# Mutations in a nanobody against an eL8/eL30/eS12/Gadd45 domain protein

The target was the ribosomal protein eL8/eL30/eS12/Gadd45 domain-containing protein.

Target sequence: MDLKKIIKDAVRDDRAILGYDKTMKELKTKKPKMIIHANNLPKEKLENITHNSKLLGVDVKEYPDDNVNLGLFCGKPFSVSVLAIKGSEK

Starting nanobody, numbered sequentially along the chain: QVQLVESGGGMVQPGGSLRLSCAASGFTVIDYYMSWVRRAPGKGPEWVSTIKPGTDKISYADSVKGRFTISRDNAKNTLYLQMNSLKPEDTALYYCTAFPPPLVGGDEPAKGYWGQGTQVTVSS

Structure prediction before any mutation:
Amino acid sequence: MDLKKIIKDAVRDDRAILGYDKTMKELKTKKPKMIIHANNLPKEKLENITHNSKLLGVDVKEYPDDNVNLGLFCGKPFSVSVLAIKGSEK
Amino acid sequence: QVQLVESGGGMVQPGGSLRLSCAASGFTVIDYYMSWVRRAPGKGPEWVSTIKPGTDKISYADSVKGRFTISRDNAKNTLYLQMNSLKPEDTALYYCTAFPPPLVGGDEPAKGYWGQGTQVTVSS
Repeated sequence: MDLKKIIKDAVRDDRAILGYDKTMKELKTKKPKMIIHANNLPKEKLENITHNSKLLGVDVKEYPDDNVNLGLFCGKPFSVSVLAIKGSEK
Repeated sequence: QVQLVESGGGMVQPGGSLRLSCAASGFTVIDYYMSWVRRAPGKGPEWVSTIKPGTDKISYADSVKGRFTISRDNAKNTLYLQMNSLKPEDTALYYCTAFPPPLVGGDEPAKGYWGQGTQVTVSS
């Protein structure tokens, strides 16, 4: 799986939800295709993401760098600790 | 007052080389995430390379690995990007960026600082 390509495509196509709070809201209201987190996401937040994602059958992947580099990879002027890839549902 | 001033851009033929510089003031480059980000015409920002605070840990975008080298001179408080084997696809406005290290227990640090950018144009 080419995680960097998945992220780049989702950002280009406006299918990426960026940020912990927005990702949790996406989980509560819709079923995202995938959740991706930086390797330095605080333990409590990672546990919450993992727990809720397992309940909904949503894949969780770790980006192999910290939140500053993930934000830069997304082309944003802010760090990103967690992002969600939108599902293809209507 | 944080400032980042890029220089060293210009026009070059494919296969050529350029060295970009970023003079920093208001903070110490070794203490910050120092990065290069580029913006090609009609495209969004694309991350190029990062050197992490306090270490020699360096990362590159796949598209530039083996051709570009990021470095810093802590005595001059300056970040560099050596660009070799330049391709037309490297044409972009290149920005120097600086991010403070993440806060302990936080997941969203303050916004980073960006310079004005220096233009690199690769064409025959």

All structures and binding outcomes described here were predicted from computed models of the complex, and none was measured.

1. The first mutant, S35R, put a long, positively charged side chain in place of Ser35 in the binder's CDR1. The starting design, the first incumbent, could not be placed reliably on the target, so the serine had no assignable contacts. Predicted binding was weaker. The mutant had no dependable placement either, leaving no contacts to explain the loss.

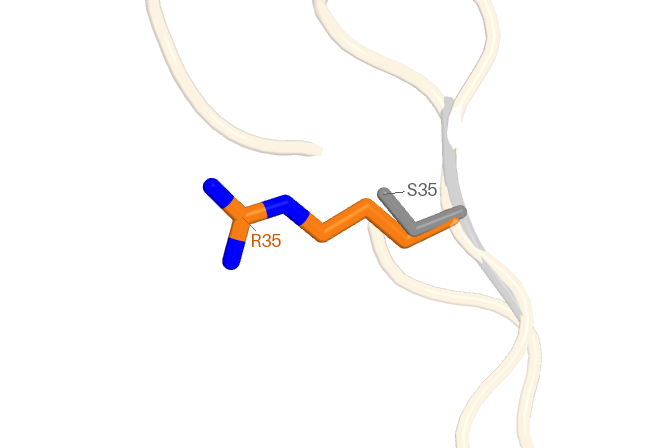
Close-up of S35R, with the old side chain gray and the new one orange; target residues, blue in these views, are too distant to appear here. The close-ups each come from a single predicted structure, whose polar contacts are dashed; only those that persist from model to model count as bonds in the text.

2. K111E reversed the charge of Lys111 in the binder's CDR3, whose partners were likewise unknown. Predicted binding stayed about the same. The complex remained ill defined, and nothing suggested that the sign of this charge mattered in the starting design.

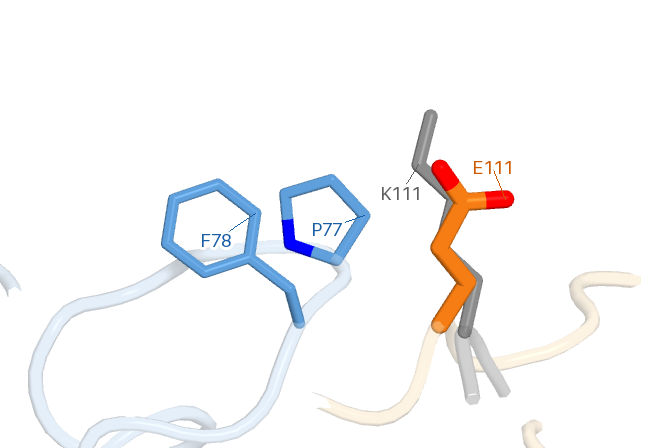
K111E beside target Pro77 and Phe78.

3. At the next CDR3 position, G112A added a methyl group to Gly112, which also had no established contacts. This made little difference to predicted binding. Alanine narrows the conformations open to a backbone, but the binder still did not settle on the target.

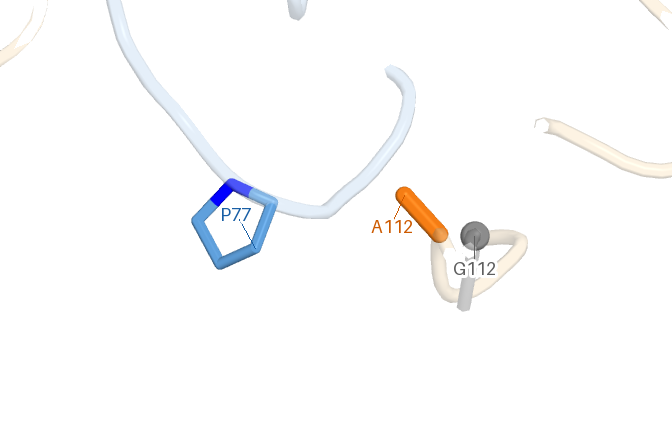
G112A with target Pro77.

4. E108G removed the acidic side chain of Glu108, another CDR3 residue without a known partner. Predicted binding was essentially unchanged. With the binder's orientation still uncertain, the result said little about what the glutamate might do in a formed interface.

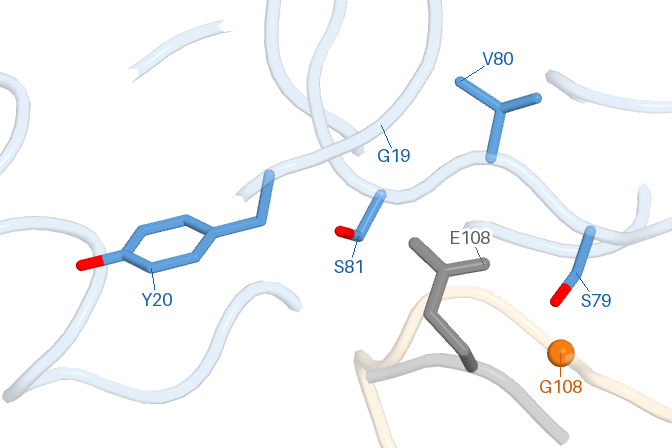
E108G among target Gly19, Tyr20, Ser79, Val80 and Ser81.

5. F99G took the aromatic ring from Phe99, near the start of CDR3 and as yet without assigned contacts. The mutant was predicted to bind more weakly. No reliable complex emerged, so I could only guess that the ring supported the loop or offered a useful hydrophobic surface.

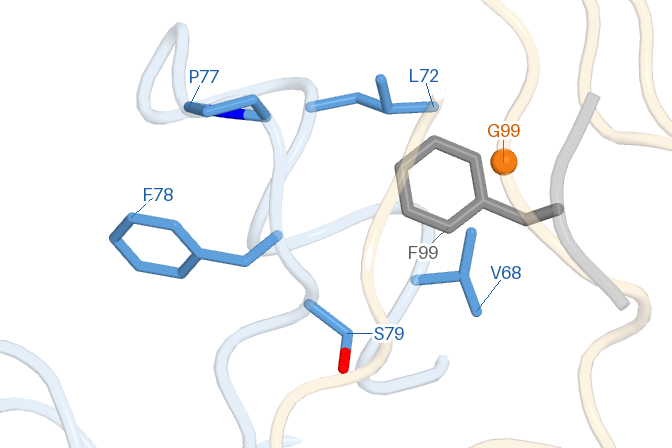
F99G with target Val68, Leu72, Pro77, Phe78 and Ser79.

6. S35D placed a negative charge at binder Ser35, whose relation to the target was still undefined. Predicted binding weakened, and again there was no trustworthy interface to inspect. Since both charges had now fared worse than serine, the position seemed to prefer something small and neutral.

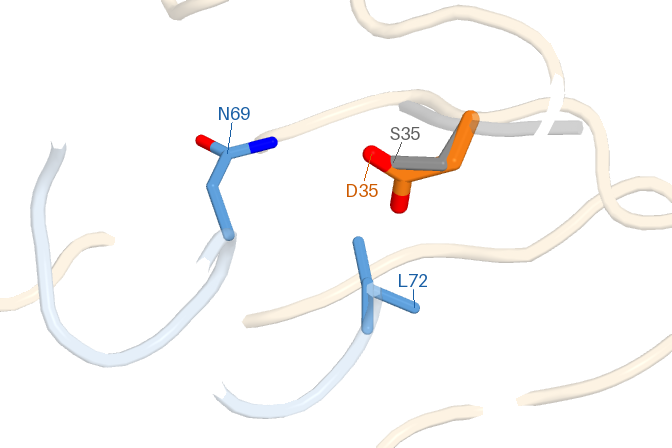
S35D near target Asn69 and Leu72.

7. In CDR2, S59L exchanged Ser59, which had no identifiable partner, for a larger hydrophobic residue. Predicted binding was much as before. The added nonpolar surface did not produce a defined complex, and the starting design remained the incumbent.

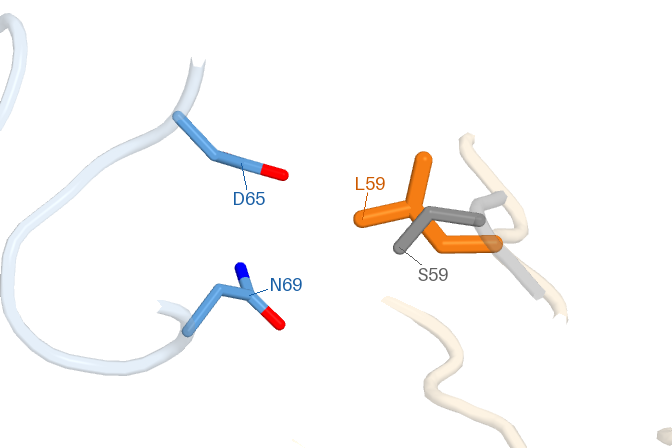
S59L alongside target Asp65 and Asn69.

8. Y33Q/S59R/K111H changed one residue in each binder loop: Tyr33 in CDR1, Ser59 in CDR2 and Lys111 in CDR3, none with established contacts. Predicted binding was far stronger, and this mutant became the incumbent. The binder now sat in a defined position. Its Gln33 hydrogen-bonded to target Asp66 and Asn69 and lay against Val68, its Arg59 formed a salt bridge with target Asp65, and its His111 rested on target Pro77 and Phe78. Polar and basic groups had met an acidic patch while a ring had met a hydrophobic one. That match plausibly explained the gain, although this mutant alone could not apportion the credit.

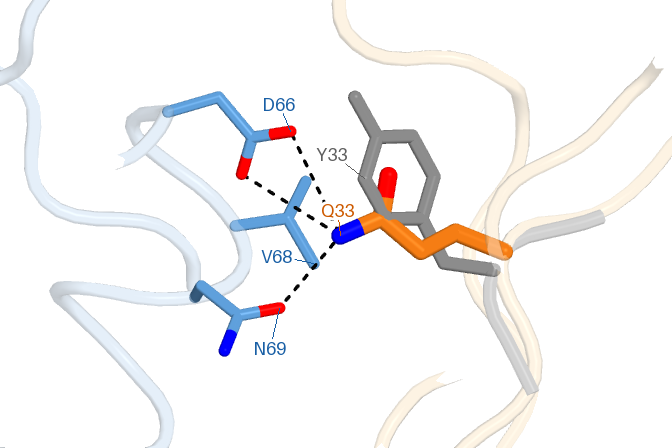
The Y33Q mutation with target Asp66, Val68 and Asn69.

9. K52Y replaced Lys52 in CDR2, which formed salt bridges with both Asp65 and Asp66 of the target. Predicted binding became much weaker, and the binder lost its defined placement. Tyrosine is bulky and uncharged, so it probably could not stand in for an ammonium group beside two carboxylates.

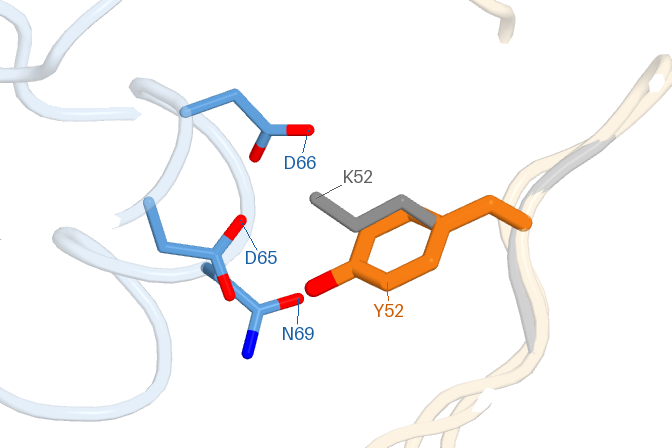
K52Y shown with target Asp65, Asp66 and Asn69.

10. K52N put a small polar amide in place of the same lysine, the partner of target Asp65 and Asp66. Here too predicted binding was far weaker, with no reliable complex. As neither a large nor a small neutral residue had served, the likely requirement was the lysine's positive charge, delivered at the right reach.

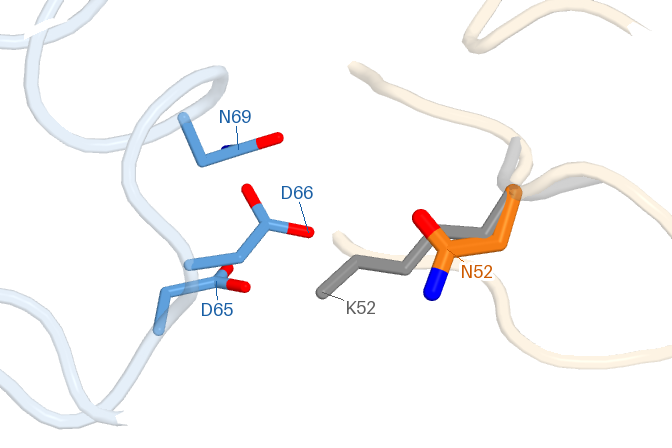
K52N shown with target Asp65, Asp66 and Asn69.

11. Q33Y restored the original CDR1 tyrosine where Gln33 hydrogen-bonded to target Asp66 and Asn69 and touched Val68. The reversion gave weaker predicted binding. Tyr33 kept a hydrogen bond to Asp66 and leaned on Asp66 and Val68, but made no bond to Asn69. Elsewhere, binder Asp107 gained contact with target Pro42, while binder His111 left target Pro77 and Phe78, and framework Trp114 left Pro77. The larger ring may have shifted the binder off that hydrophobic patch. This isolated a contribution from Gln33, and the survival of a defined complex suggested that Arg59, His111 or both had helped as well.

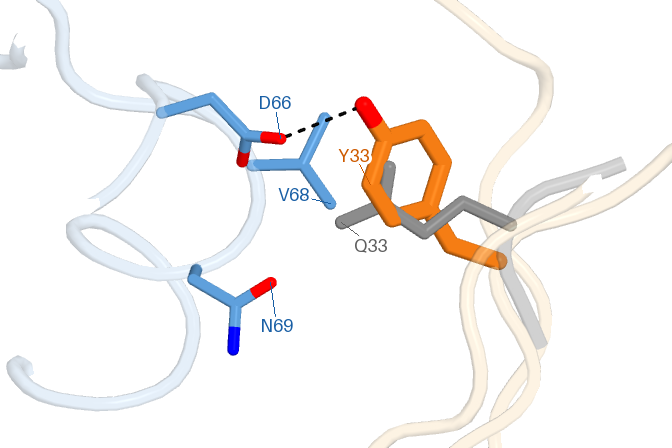
Q33Y against target Asp66, Val68 and Asn69.

12. S35G stripped the side chain from binder Ser35, which only grazed target Leu72. Predicted binding was much weaker, and the complex was no longer well defined. So slight a contact could hardly explain so large a loss. The serine may instead have supported the binder's own structure at the base of CDR1, where glycine would add flexibility.

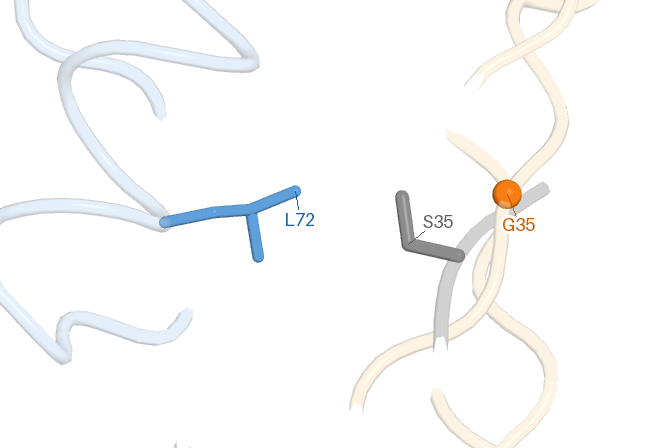
S35G next to target Leu72.

13. H111Y changed the CDR3 histidine that rested on target Pro77 and Phe78. Predicted binding was stronger, and the mutant took over as incumbent. Tyr111 kept both partners, and binder Trp114 gained contact with target Leu72. Binder Asp107 also came near target Asp21, a potentially repulsive pairing that was apparently tolerated. Aromatic rings pack well against proline and phenylalanine, and the larger tyrosine probably covered this patch better than histidine had.

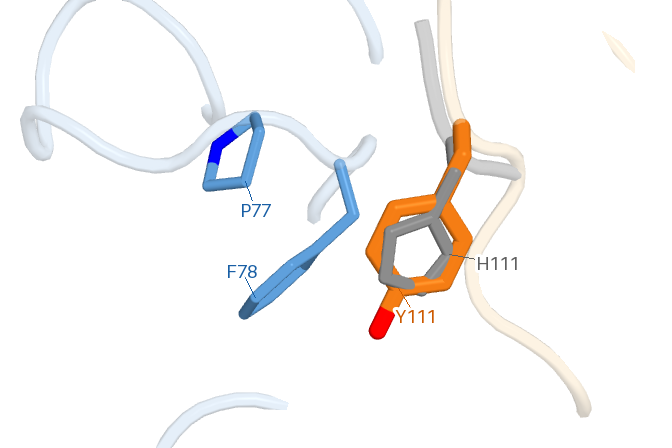
H111Y with target Pro77 and Phe78.

14. E108G came up again, now in a complex where binder Glu108 lightly brushed target Ser79. This time predicted binding weakened. Gly108 still brushed Ser79, but the backbone of binder Gly106 lost its hydrogen bond to target Ser81, and binder Trp114 came away from target Leu72. Another glycine may have loosened an already glycine-rich CDR3, a cost that would not have shown in the starting design, which had no settled interface to disturb.

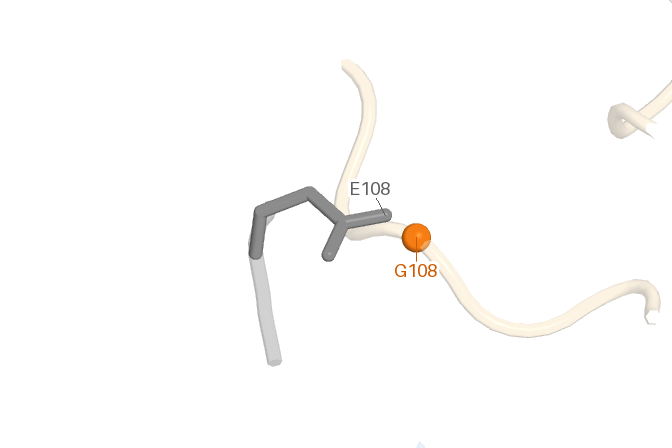
Close-up of E108G, with no target residue near enough to be drawn.

15. P109H replaced the CDR3 proline that lay against target Phe78. The result was weaker predicted binding. His109 made only glancing contact with target Phe78 and Ser79, and the backbone of binder Ala110 lost its hydrogen bond to Ser79. Binder Asp107 moved away from target Asp21 but also lost a salt bridge to target Lys45. Binder Glu108 gained contact with target Gly19 and a hydrogen bond to the backbone of Tyr20, evidently too little to compensate. Proline had probably both supplied packing and held the loop in shape.

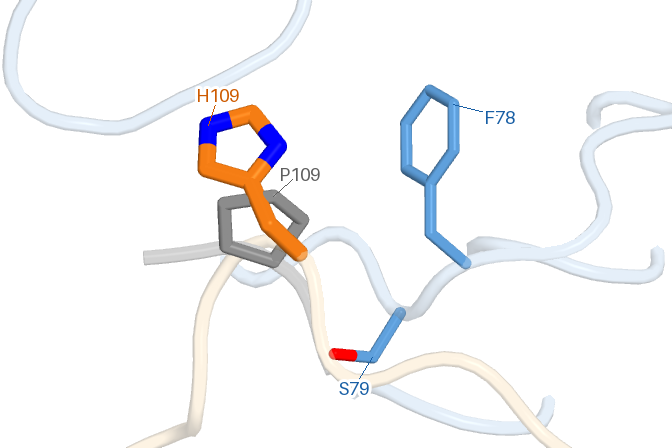
P109H beside target Phe78 and Ser79.

16. S35N introduced a somewhat larger neutral side chain where binder Ser35 just reached target Leu72. Binding was predicted to be weaker. Asn35 packed more fully against Leu72, but binder Gln33 lost its hydrogen bond to target Asp66, and framework Trp47 lost contact with target Phe73. Relief of the close approach between binder Asp107 and target Asp21 did not offset this. With arginine, aspartate, glycine and asparagine all disfavored, serine seemed to have the size and polarity needed to keep its neighbors in place.

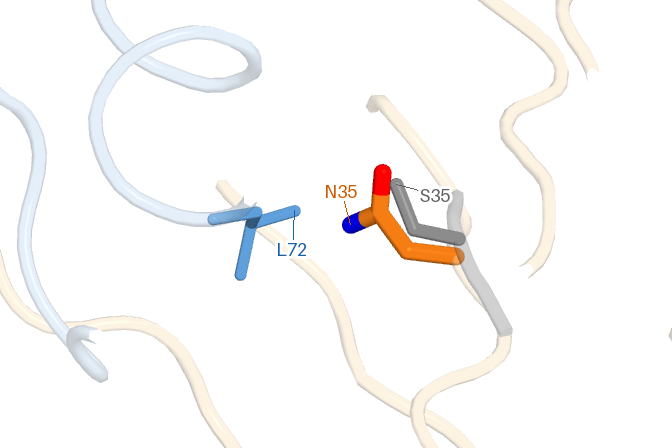
S35N next to target Leu72.

17. T50R/G106Y/G112L enlarged three binder residues. Thr50 in CDR2 had touched and hydrogen-bonded to target Asn69. In CDR3, the Gly106 backbone had bonded to target Ser81, and the Gly112 backbone to that of target Pro77. Predicted binding was far weaker, and the binder could no longer be placed with confidence. Arginine might have crowded Asn69, or losing either glycine might have distorted the loop, but no single mutation could be blamed.

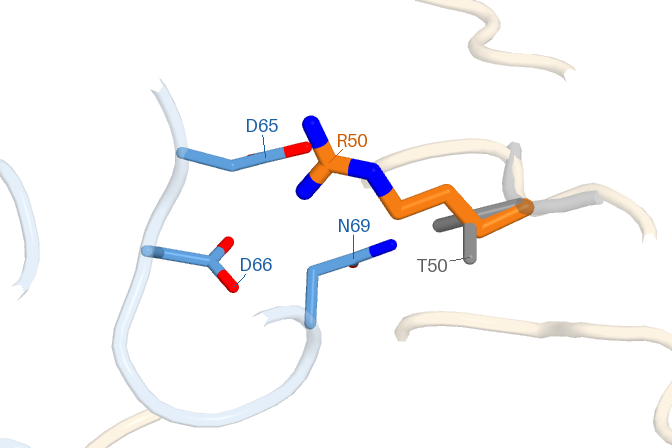
The T50R mutation with target Asp65, Asp66 and Asn69.

18. P102T exchanged Pro102 in CDR3, which packed against target Asp66, for threonine. Predicted binding grew stronger, making this mutant the incumbent. Thr102 itself had no persistent contact with the target. Instead, binder Val104 now lay against Asp66, and the backbone of binder Gly105 hydrogen-bonded to target Asn67. Binder Gly106 gave up its bond to target Ser81, while binder Asp107 moved clear of target Asp21. The benefit was probably indirect, with release of the proline's constraint letting the following residues settle more favorably.

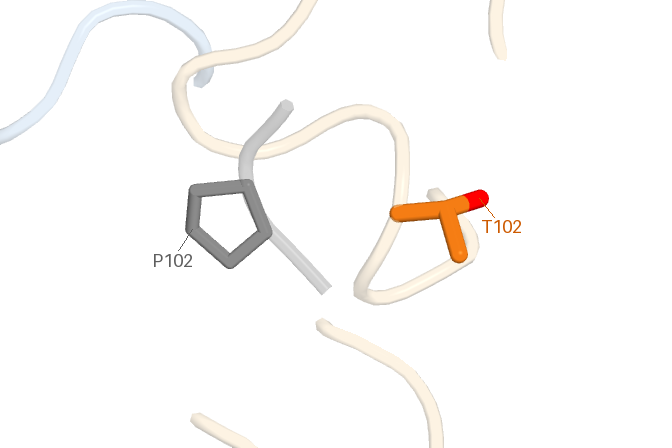
Close-up of P102T, with no target residue near enough to be drawn.

The best design overall carried Y33Q/S59R/P102T/K111Y. It had a confidently modeled interface, and its predicted binding was far stronger than that of the starting nanobody.

Final sequence: QVQLVESGGGMVQPGGSLRLSCAASGFTVIDYQMSWVRRAPGKGPEWVSTIKPGTDKIRYADSVKGRFTISRDNAKNTLYLQMNSLKPEDTALYYCTAFPPTLVGGDEPAYGYWGQGTQVTVSS

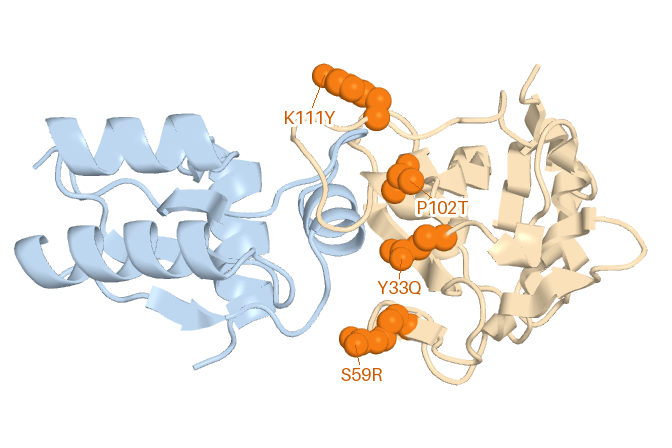
The whole final complex, with the target pale blue, the binder pale orange and the side chains that differ from the start as orange spheres.

The predictions favored a binder that met the target's acidic pair, Asp65 and Asp66, with positive charge and hydrogen bonds. Binder Lys52 bridged both aspartates. Arg59 paired with Asp65 and bonded to the backbone of target Pro64, although its contribution was never isolated. At binder position 33, glutamine was preferred to tyrosine, and in the final model it bonded to target Asp66 and touched Val68. Nearby, the small polar Thr50 bonded to target Asn69.

They also favored rings over the target's hydrophobic surface. Binder Tyr111 covered target Pro77 and Phe78, binder Pro109 met Phe78, and binder Phe99 lay on target Val68 and Leu72. The framework extended this packing, with Trp47 on target Asn69, Leu72 and Phe73, and Trp114 on Leu72 and Pro77. With threonine at 102, CDR3 made backbone hydrogen bonds from Leu103 and Gly105 to target Asn67 and from Ala110 to target Ser79, while its Glu108 bonded to target Ser81.

The predictions argued against neutral replacements for binder Lys52, any of the tested substitutes for Ser35, glycine at 99 or 108, histidine at 109, and enlarging positions 50, 106 and 112 together. They favored keeping a small serine at 35 despite its slight contact, and judging each CDR3 proline separately, with Pro109 retained and Pro102 replaced.